# Substitutions in a minibinder against a sand fly MD-2-related protein

The target was the MD-2-related lipid-recognition domain-containing protein from Phlebotominae, possibly represented here by a single domain.

Target sequence: MFRYILVGLLAAGISADLMDGITPCPNNVPLPLDVYVYGCDSLPCWVHNGDIVYFEMDFRVERFTQTLKPGVSLILGPLQIPFEIPPEDQDACGGLIGIVRCPLYQDDIARYGLGMKVEAPVSGVTVNLEFWLEDDWGQRVVCYRREQRIDQPRAIGEK

Starting minibinder, 63 residues: MNLTPAEREMYDIIVEVLELMRKNRDSWTKGQKKQHARIFEHFEKKMKKIGVSDEEIEKLRNQ

Modelled complex:
Amino acid sequence: MFRYILVGLLAAGISADLMDGITPCPNNVPLPLDVYVYGCDSLPCWVHNGDIVYFEMDFRVERFTQTLKPGVSLILGPLQIPFEIPPEDQDACGGLIGIVRCPLYQDDIARYGLGMKVEAPVSGVTVNLEFWLEDDWGQRVVCYRREQRIDQPRAIGEK
Amino acid sequence: MNLTPAEREMYDIIVEVLELMRKNRDSWTKGQKKQHARIFEHFEKKMKKIGVSDEEIEKLRNQ
Repeated sequence: MFRYILVGLLAAGISADLMDGITPCPNNVPLPLDVYVYGCDSLPCWVHNGDIVYFEMDFRVERFTQTLKPGVSLILGPLQIPFEIPPEDQDACGGLIGIVRCPLYQDDIARYGLGMKVEAPVSGVTVNLEFWLEDDWGQRVVCYRREQRIDQPRAIGEK
Repeated sequence: MNLTPAEREMYDIIVEVLELMRKNRDSWTKGQKKQHARIFEHFEKKMKKIGVSDEEIEKLRNQ
């Protein structure tokens, strides 16, 4: 009896990440080891048009990787709508956090961070986002999907 | 124009998304206008691939 209670508490205390609601991409592309969306306690994250959404993820590469390019799309049934990533963020090796940098070697674990301004021409909707990193061979090394709620821009003076 | 059921589904979703975008068009920021233009270009390519006429695409653009 007492032993079961302690195990349950320890397991609950370990889980601090935003893993619920992260889903795989098609074609068995590896999931990140972890995804954290700042300012968000649970998915879907609520943001307003004009906000910056920042996330970090840990991922493992399966092979020697010289360059990384990010991609992000909205998924709407059979439609995949690419979002523009600003030129300064298109070299995802520059988004690696800590001392790990490209080139990456087989089984390396790296942490990546990206902030994107939300400028969708829709409001009051929840969308399904797909984010990935693509290597120098054109292969997706990591990919995940999550929901994002997008509300209208904040009113002037609204805090 | 004769679309397969799958092509009809895609076309209908595109039209619905364009209608949703138009609801608040007058209040868009510069960044939202830029993203709409990019998304419409993407939708135009998809519509052409499934055989939607240039006339219909321009009708959607001008609504």

All structures and binding effects described below were predicted by computation, and none was measured.

(1) R38N, in the binder's second helix, was predicted to bind about as well as the starting design, which remained the template. The arginine had rested against target E84, and the asparagine formed a hydrogen bond to the same residue. Exchanging a long, charged side chain for a short polar one thus brought no evident gain.

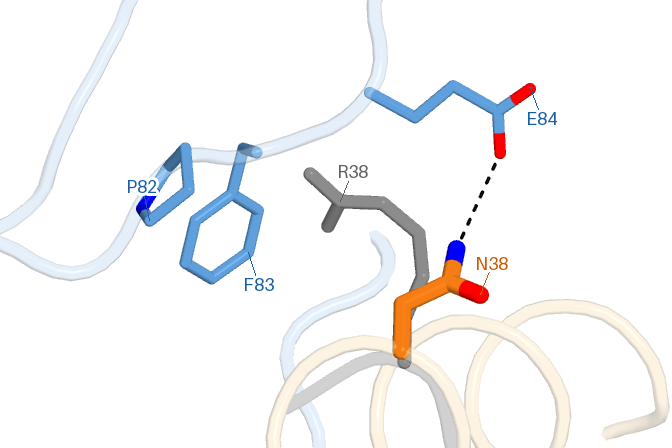
R38N near target P82, F83 and E84, with the old side chain gray, the new one orange and target residues blue, as in all close-ups. The close-ups each come from a single predicted structure, whose polar contacts are dashed; the text goes by what most predictions agree on, which may be fewer bonds.

(2) G31K, also in the second helix, was predicted to be severely damaging and was dropped. The glycine had only grazed target E119. A lysine might seem a natural partner for that acid, but the design could not be placed on the target with confidence. One possibility is that the position had too little room for a long side chain.

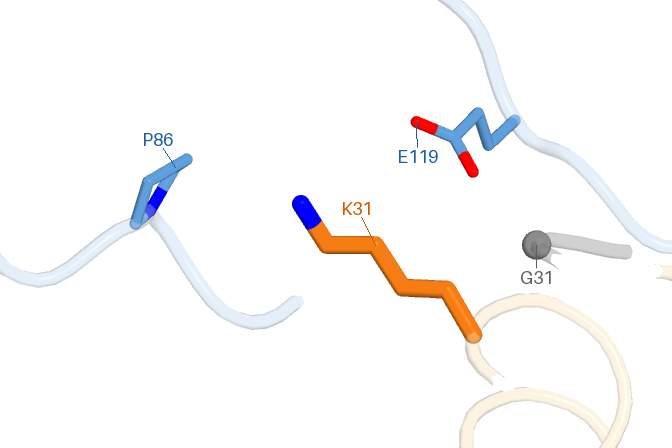
G31K with target P86 and E119.

(3) The pair Q32L and H42Y scored far below the template and was discarded. In the template, Q32 lay against target E119 and hydrogen-bonded to the backbone of A120, while H42 bonded to the target backbone at Q80 and touched I81 and P82. Leucine cannot make a side-chain hydrogen bond, and tyrosine is bulkier than histidine. No reliable complex emerged, and the two effects could not be separated.

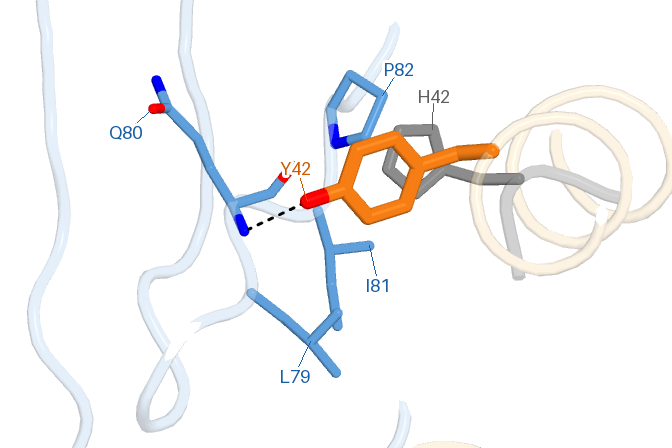
H42Y with target L79, Q80, I81 and P82.

(4) L20I, in the first helix, underperformed in silico, so leucine was kept. The leucine had brushed target V122 and V125, whereas the isoleucine sat more firmly against V122. Binder M21 and F43 also gained contacts, but M10 lost target P78 and L79. The branched side chain may have shifted the helix, improving the local fit at a cost farther along.

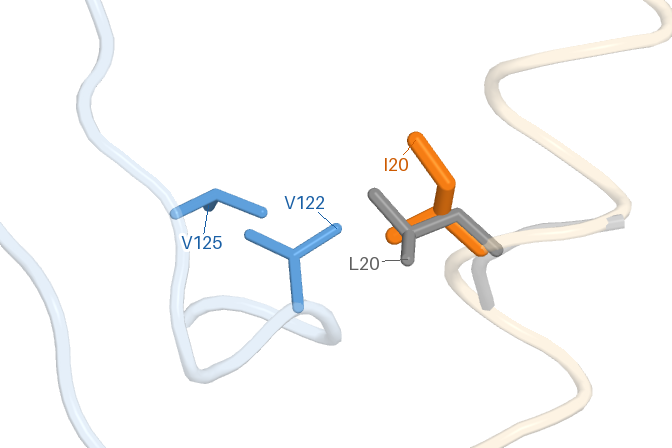
L20I with target V122 and V125.

(5) M10D combined with I39S was predicted to bind much worse and was not retained. Binder M10 had covered target P78 and L79, and binder I39 had reached both I81 and P121 of the target. The design yielded no trustworthy binding mode. Placing an acid and a small polar residue against these nonpolar surfaces probably weakened the hydrophobic interface, although neither substitution was tested alone.

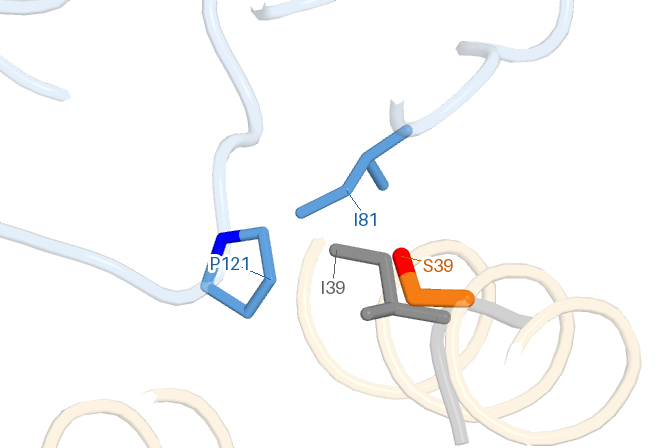
I39S with target I81 and P121.

(6) G31R scored far below the template and was set aside. As with lysine, replacing the glycine beside target E119 left no dependable model of the complex. The shared result suggested that this site disfavored long, basic side chains, without showing whether size or charge was responsible.

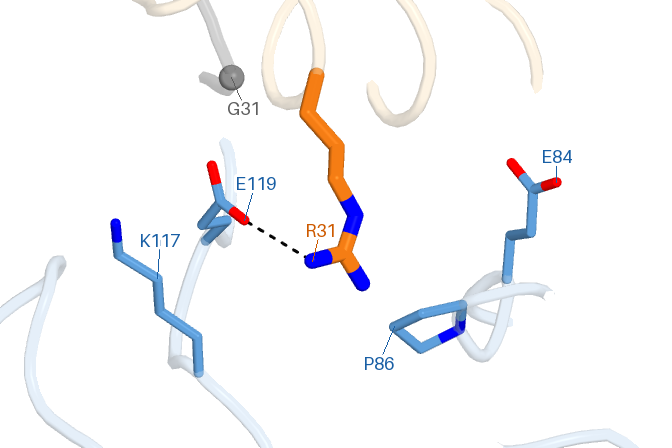
G31R with target E84, P86, K117 and E119.

(7) R38F outperformed the template in silico and replaced it. Where the arginine had met only target E84, the phenyl ring lay across P82, F83 and E84. Binder Q35 moved from target E119 to E84, bonding to its backbone, and binder V17 reached target I81. The salt bridge between binder K34 and target E84 disappeared. Broader nonpolar coverage and the new hydrogen bond apparently outweighed that loss.

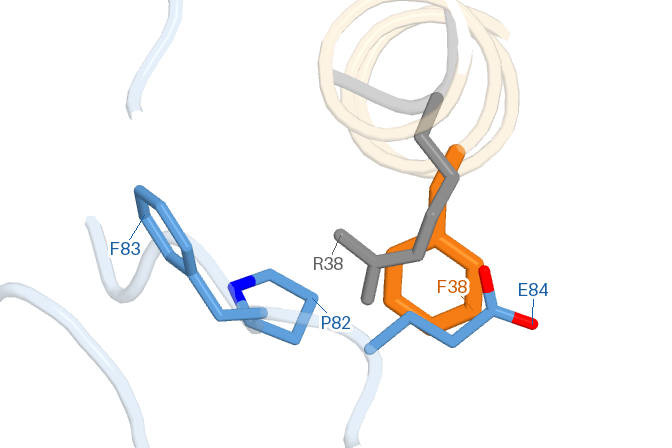
R38F with target P82, F83 and E84.

(8) L20M together with F38L was predicted to bind worse, and the R38F template stood. In that template binder L20 was in full contact with target V122 and V125, which methionine only skimmed. L38 retained target E84 but no longer covered P82 or F83, and the return of the binder's K34 salt bridge did not compensate. The result was consistent with a preference for a ring at position 38, though L20M may have contributed.

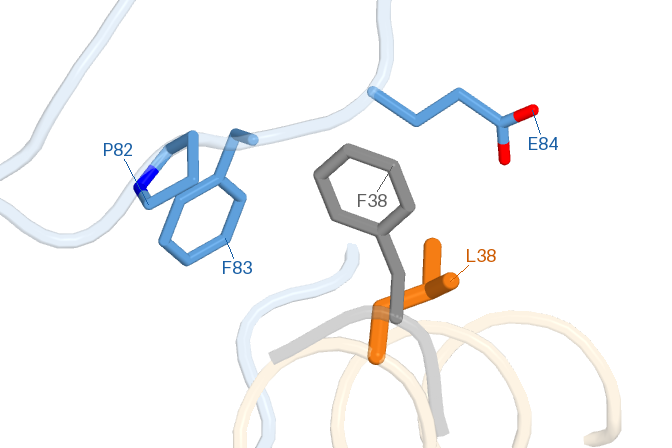
F38L with target P82, F83 and E84.

(9) The second-helix substitutions K34R and Q35R underperformed in silico and were not adopted. Position 34 remained marginal, exchanging a faint contact with target E84 for one with E119. Binder Q35 had touched target F83, E84 and P121 and bonded to the E84 backbone, but arginine kept only P121. That loss was the likelier cause, and it was not offset by a new bond from binder W28 to the target's P121 backbone.

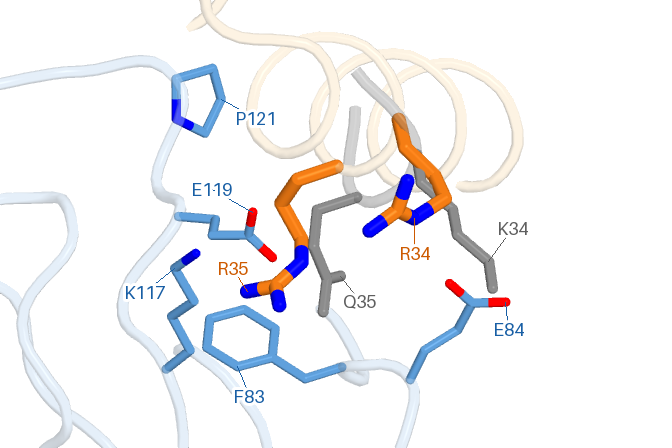
Q35R and K34R with target F83, E84, K117, E119 and P121.

(10) I13R, in the first helix, was predicted to be tolerated without benefit, leaving the template unchanged. The isoleucine had contacted target P78 and L79, and the arginine contacted L76 and L79. Its aliphatic stem could plausibly supply similar packing while the charged tip stayed in solvent.

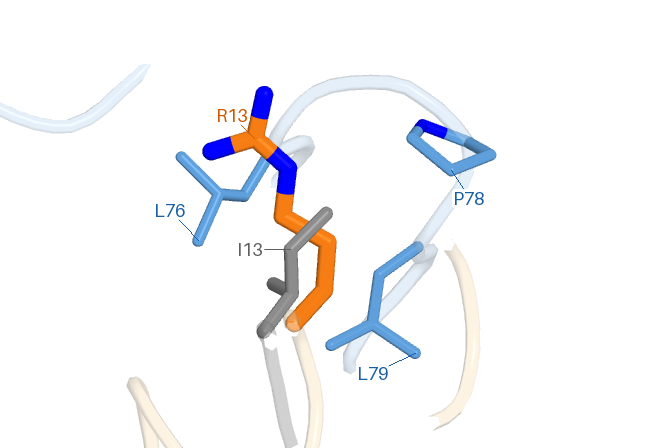
I13R with target L76, P78 and L79.

(11) M10I paired with H42F was predicted to be advantageous, and both were carried into the template. Binder H42 had touched target P82 and bonded to the Q80 backbone. Phenylalanine gave up that bond but extended along the target strand from L79 to P82. I10 made lighter contact with target P78 and L79 than methionine had. Binder I13 gained target L76, while binder I14, V17 and F43 lost contacts. The wider reach of F42 was the most plausible source of the gain, but it was not isolated.

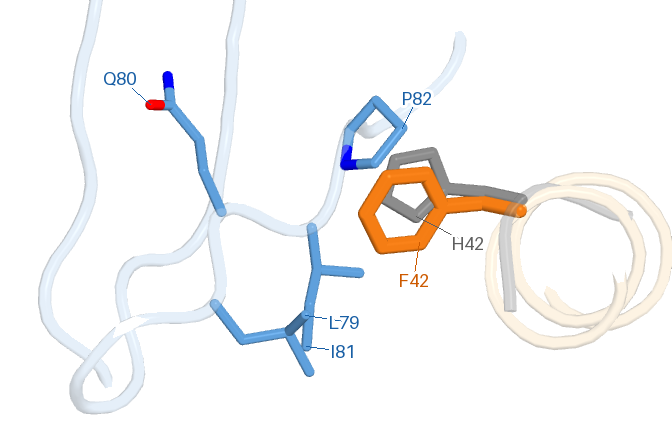
H42F with target L79, Q80, I81 and P82.

(12) F42W scored level with the template, which kept its phenylalanine. Tryptophan covered the same stretch of the target, L79 to P82, so the larger ring found no additional partner. This tolerance of bulk hinted that Q32L had been the problem in design 3, although tyrosine at position 42 was never examined alone.

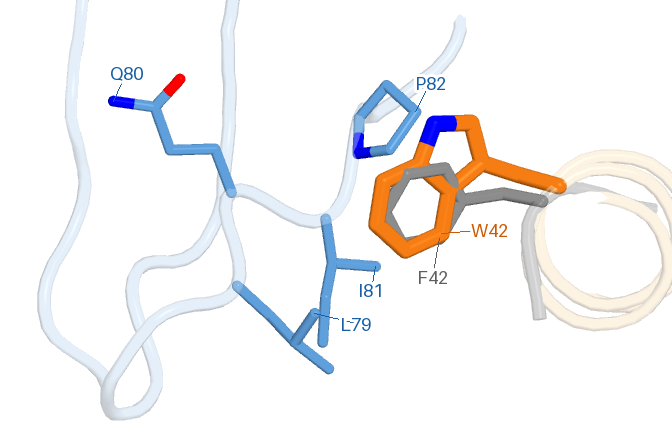
F42W with target L79, Q80, I81 and P82.

(13) With R22Y and N24E in the first helix, the design was predicted to bind better and became the template. Neither arginine nor tyrosine at position 22 engaged the target consistently. Binder N24 had scarcely reached target S123, whereas the longer glutamate lay against V122 and S123 and hydrogen-bonded to both the backbone and side chain of the serine. Binder W28 also bonded to the target's P121 backbone. The contacts pointed to N24E, though a contribution from R22Y could not be excluded.

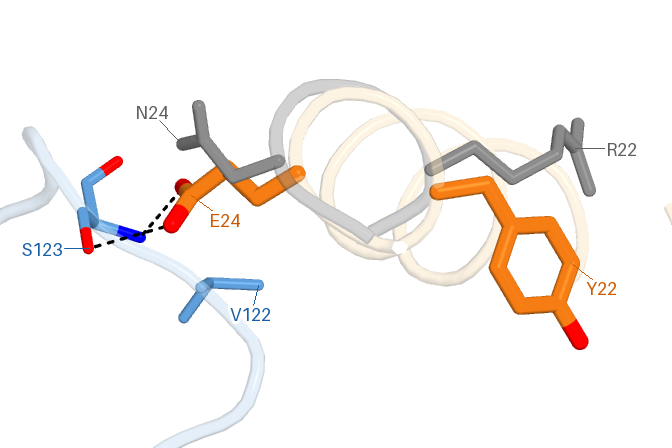
N24E and R22Y with target V122 and S123.

(14) I13T was predicted to be neutral and was not carried forward. The smaller threonine kept target P78 and L79 but lost L76, while binder I10 gained contact with P78. Together with the arginine result, this suggested that position 13 did not require a large hydrophobic residue.

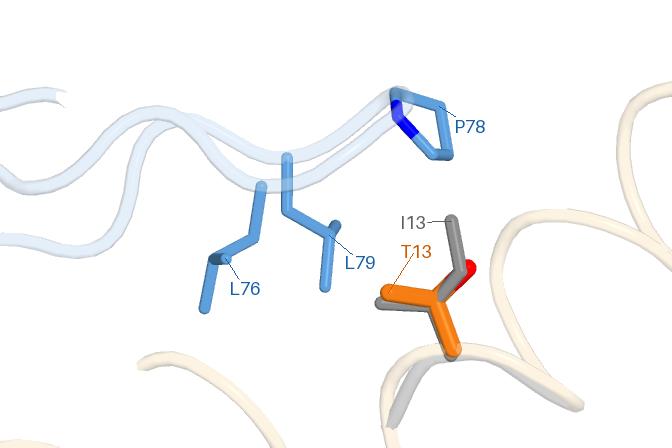
I13T with target L76, P78 and L79.

(15) E9K combined with F43E underperformed by a wide margin in silico and was discarded. Binder E9, in the first helix, had rested on target P78, and binder F43, in the second, on target I81. The prediction gave no convincing arrangement for the complex. A carboxylate facing the nonpolar I81 was the more obvious liability, but the charge reversal at position 9 may also have mattered.

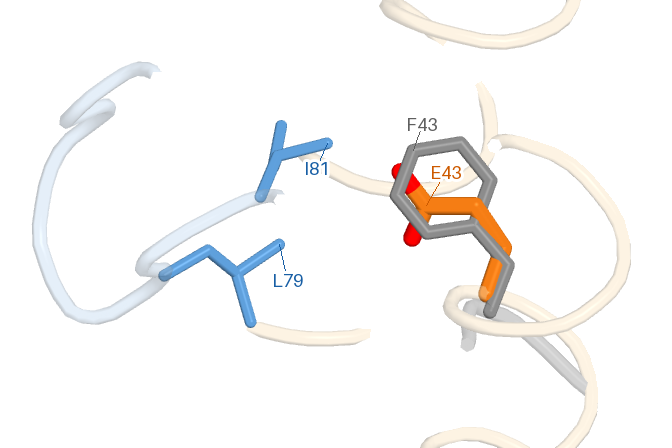
F43E, with the variant laid onto the template's pose, beside target L79 and I81.

(16) E9Y and I13T together scored about the same as the template, which was retained. Tyrosine took over the glutamate's contact with target P78. As in design 14, threonine held target P78 and L79 while losing L76, and binder I10 picked up P78. The added ring did not engage any further target residue.

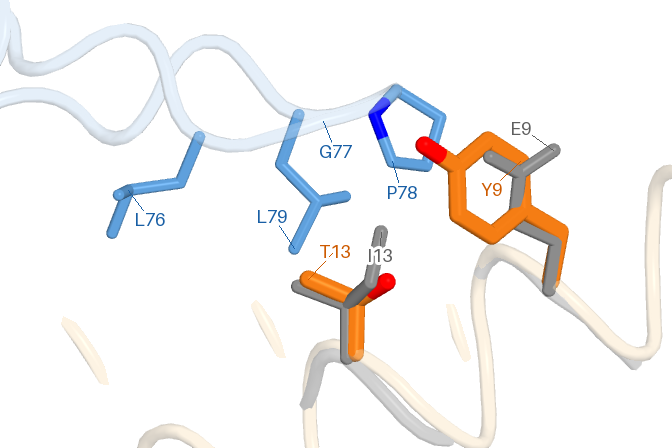
I13T and E9Y with target L76, G77, P78 and L79.

(17) E9Y alone made no appreciable difference to predicted binding and was not kept. Glutamate and tyrosine both touched only target P78. The neutral result in design 16 was therefore unlikely to have concealed a gain from tyrosine cancelled by a loss from threonine.

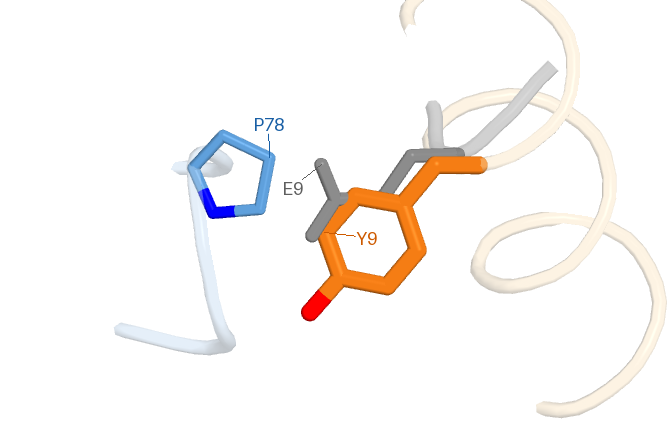
E9Y with target P78.

(18) K23A, in the first helix, was predicted to be tolerated, with no advantage over the template. Neither lysine nor alanine made a lasting contact with the target, so shortening the side chain removed nothing evident from the interface. The lysine was retained.

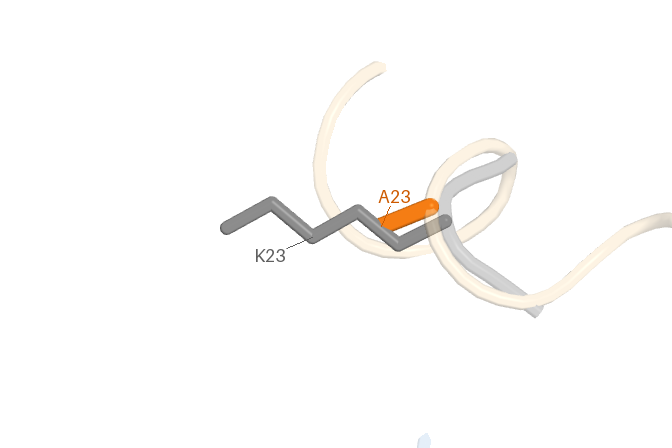
K23A, with no target residue close enough to be drawn.

The best design overall was design 13, which carried M10I, R22Y, N24E, R38F and H42F. It was predicted to bind far better than the starting design, and its interface was modelled with confidence.

Final sequence: MNLTPAEREIYDIIVEVLELMYKERDSWTKGQKKQHAFIFEFFEKKMKKIGVSDEEIEKLRNQ

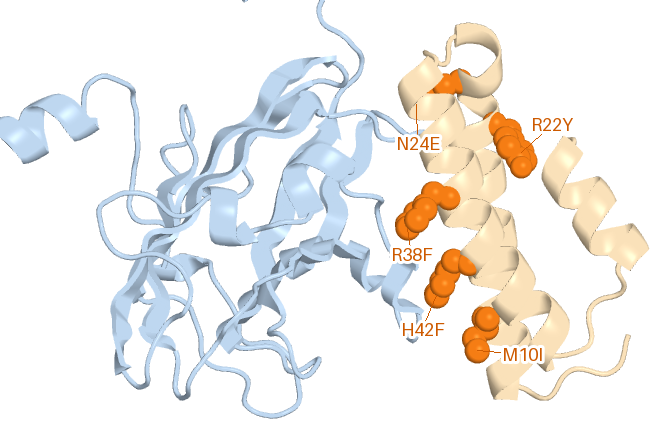
The whole final complex, with the target pale blue, the binder pale orange and the side chains that differ from the start as orange spheres.

Taken together, the predictions favored nonpolar coverage of the target segment from P78 to F83. Aromatic rings suited binder positions 38 and 42, with phenylalanine at 38 and either phenylalanine or tryptophan at 42. Binder I39 and F43 lay against target I81, and I10, I13 and K46 against L79. Positions 9 and 13 accepted varied side chains, and position 23 made no evident contribution.

At the target loop from E119 to S123, the predictions favored packing around P121, supplied by binder residues including M21, W28, H36 and I39, together with hydrogen bonds to the backbone. Binder Q32 bonded to target A120, W28 to P121 and E24 to S123, while Q35 bonded to E84 on the neighboring loop. The salt bridge to target E84 appeared dispensable.

The predictions argued against lysine or arginine at binder position 31 and isoleucine at position 20. On the weaker evidence of paired substitutions, they also disfavored replacing the glutamines at 32 and 35, exchanging the ring at 38 for leucine, and placing acidic or small polar residues at the hydrophobic positions 10, 39 and 43.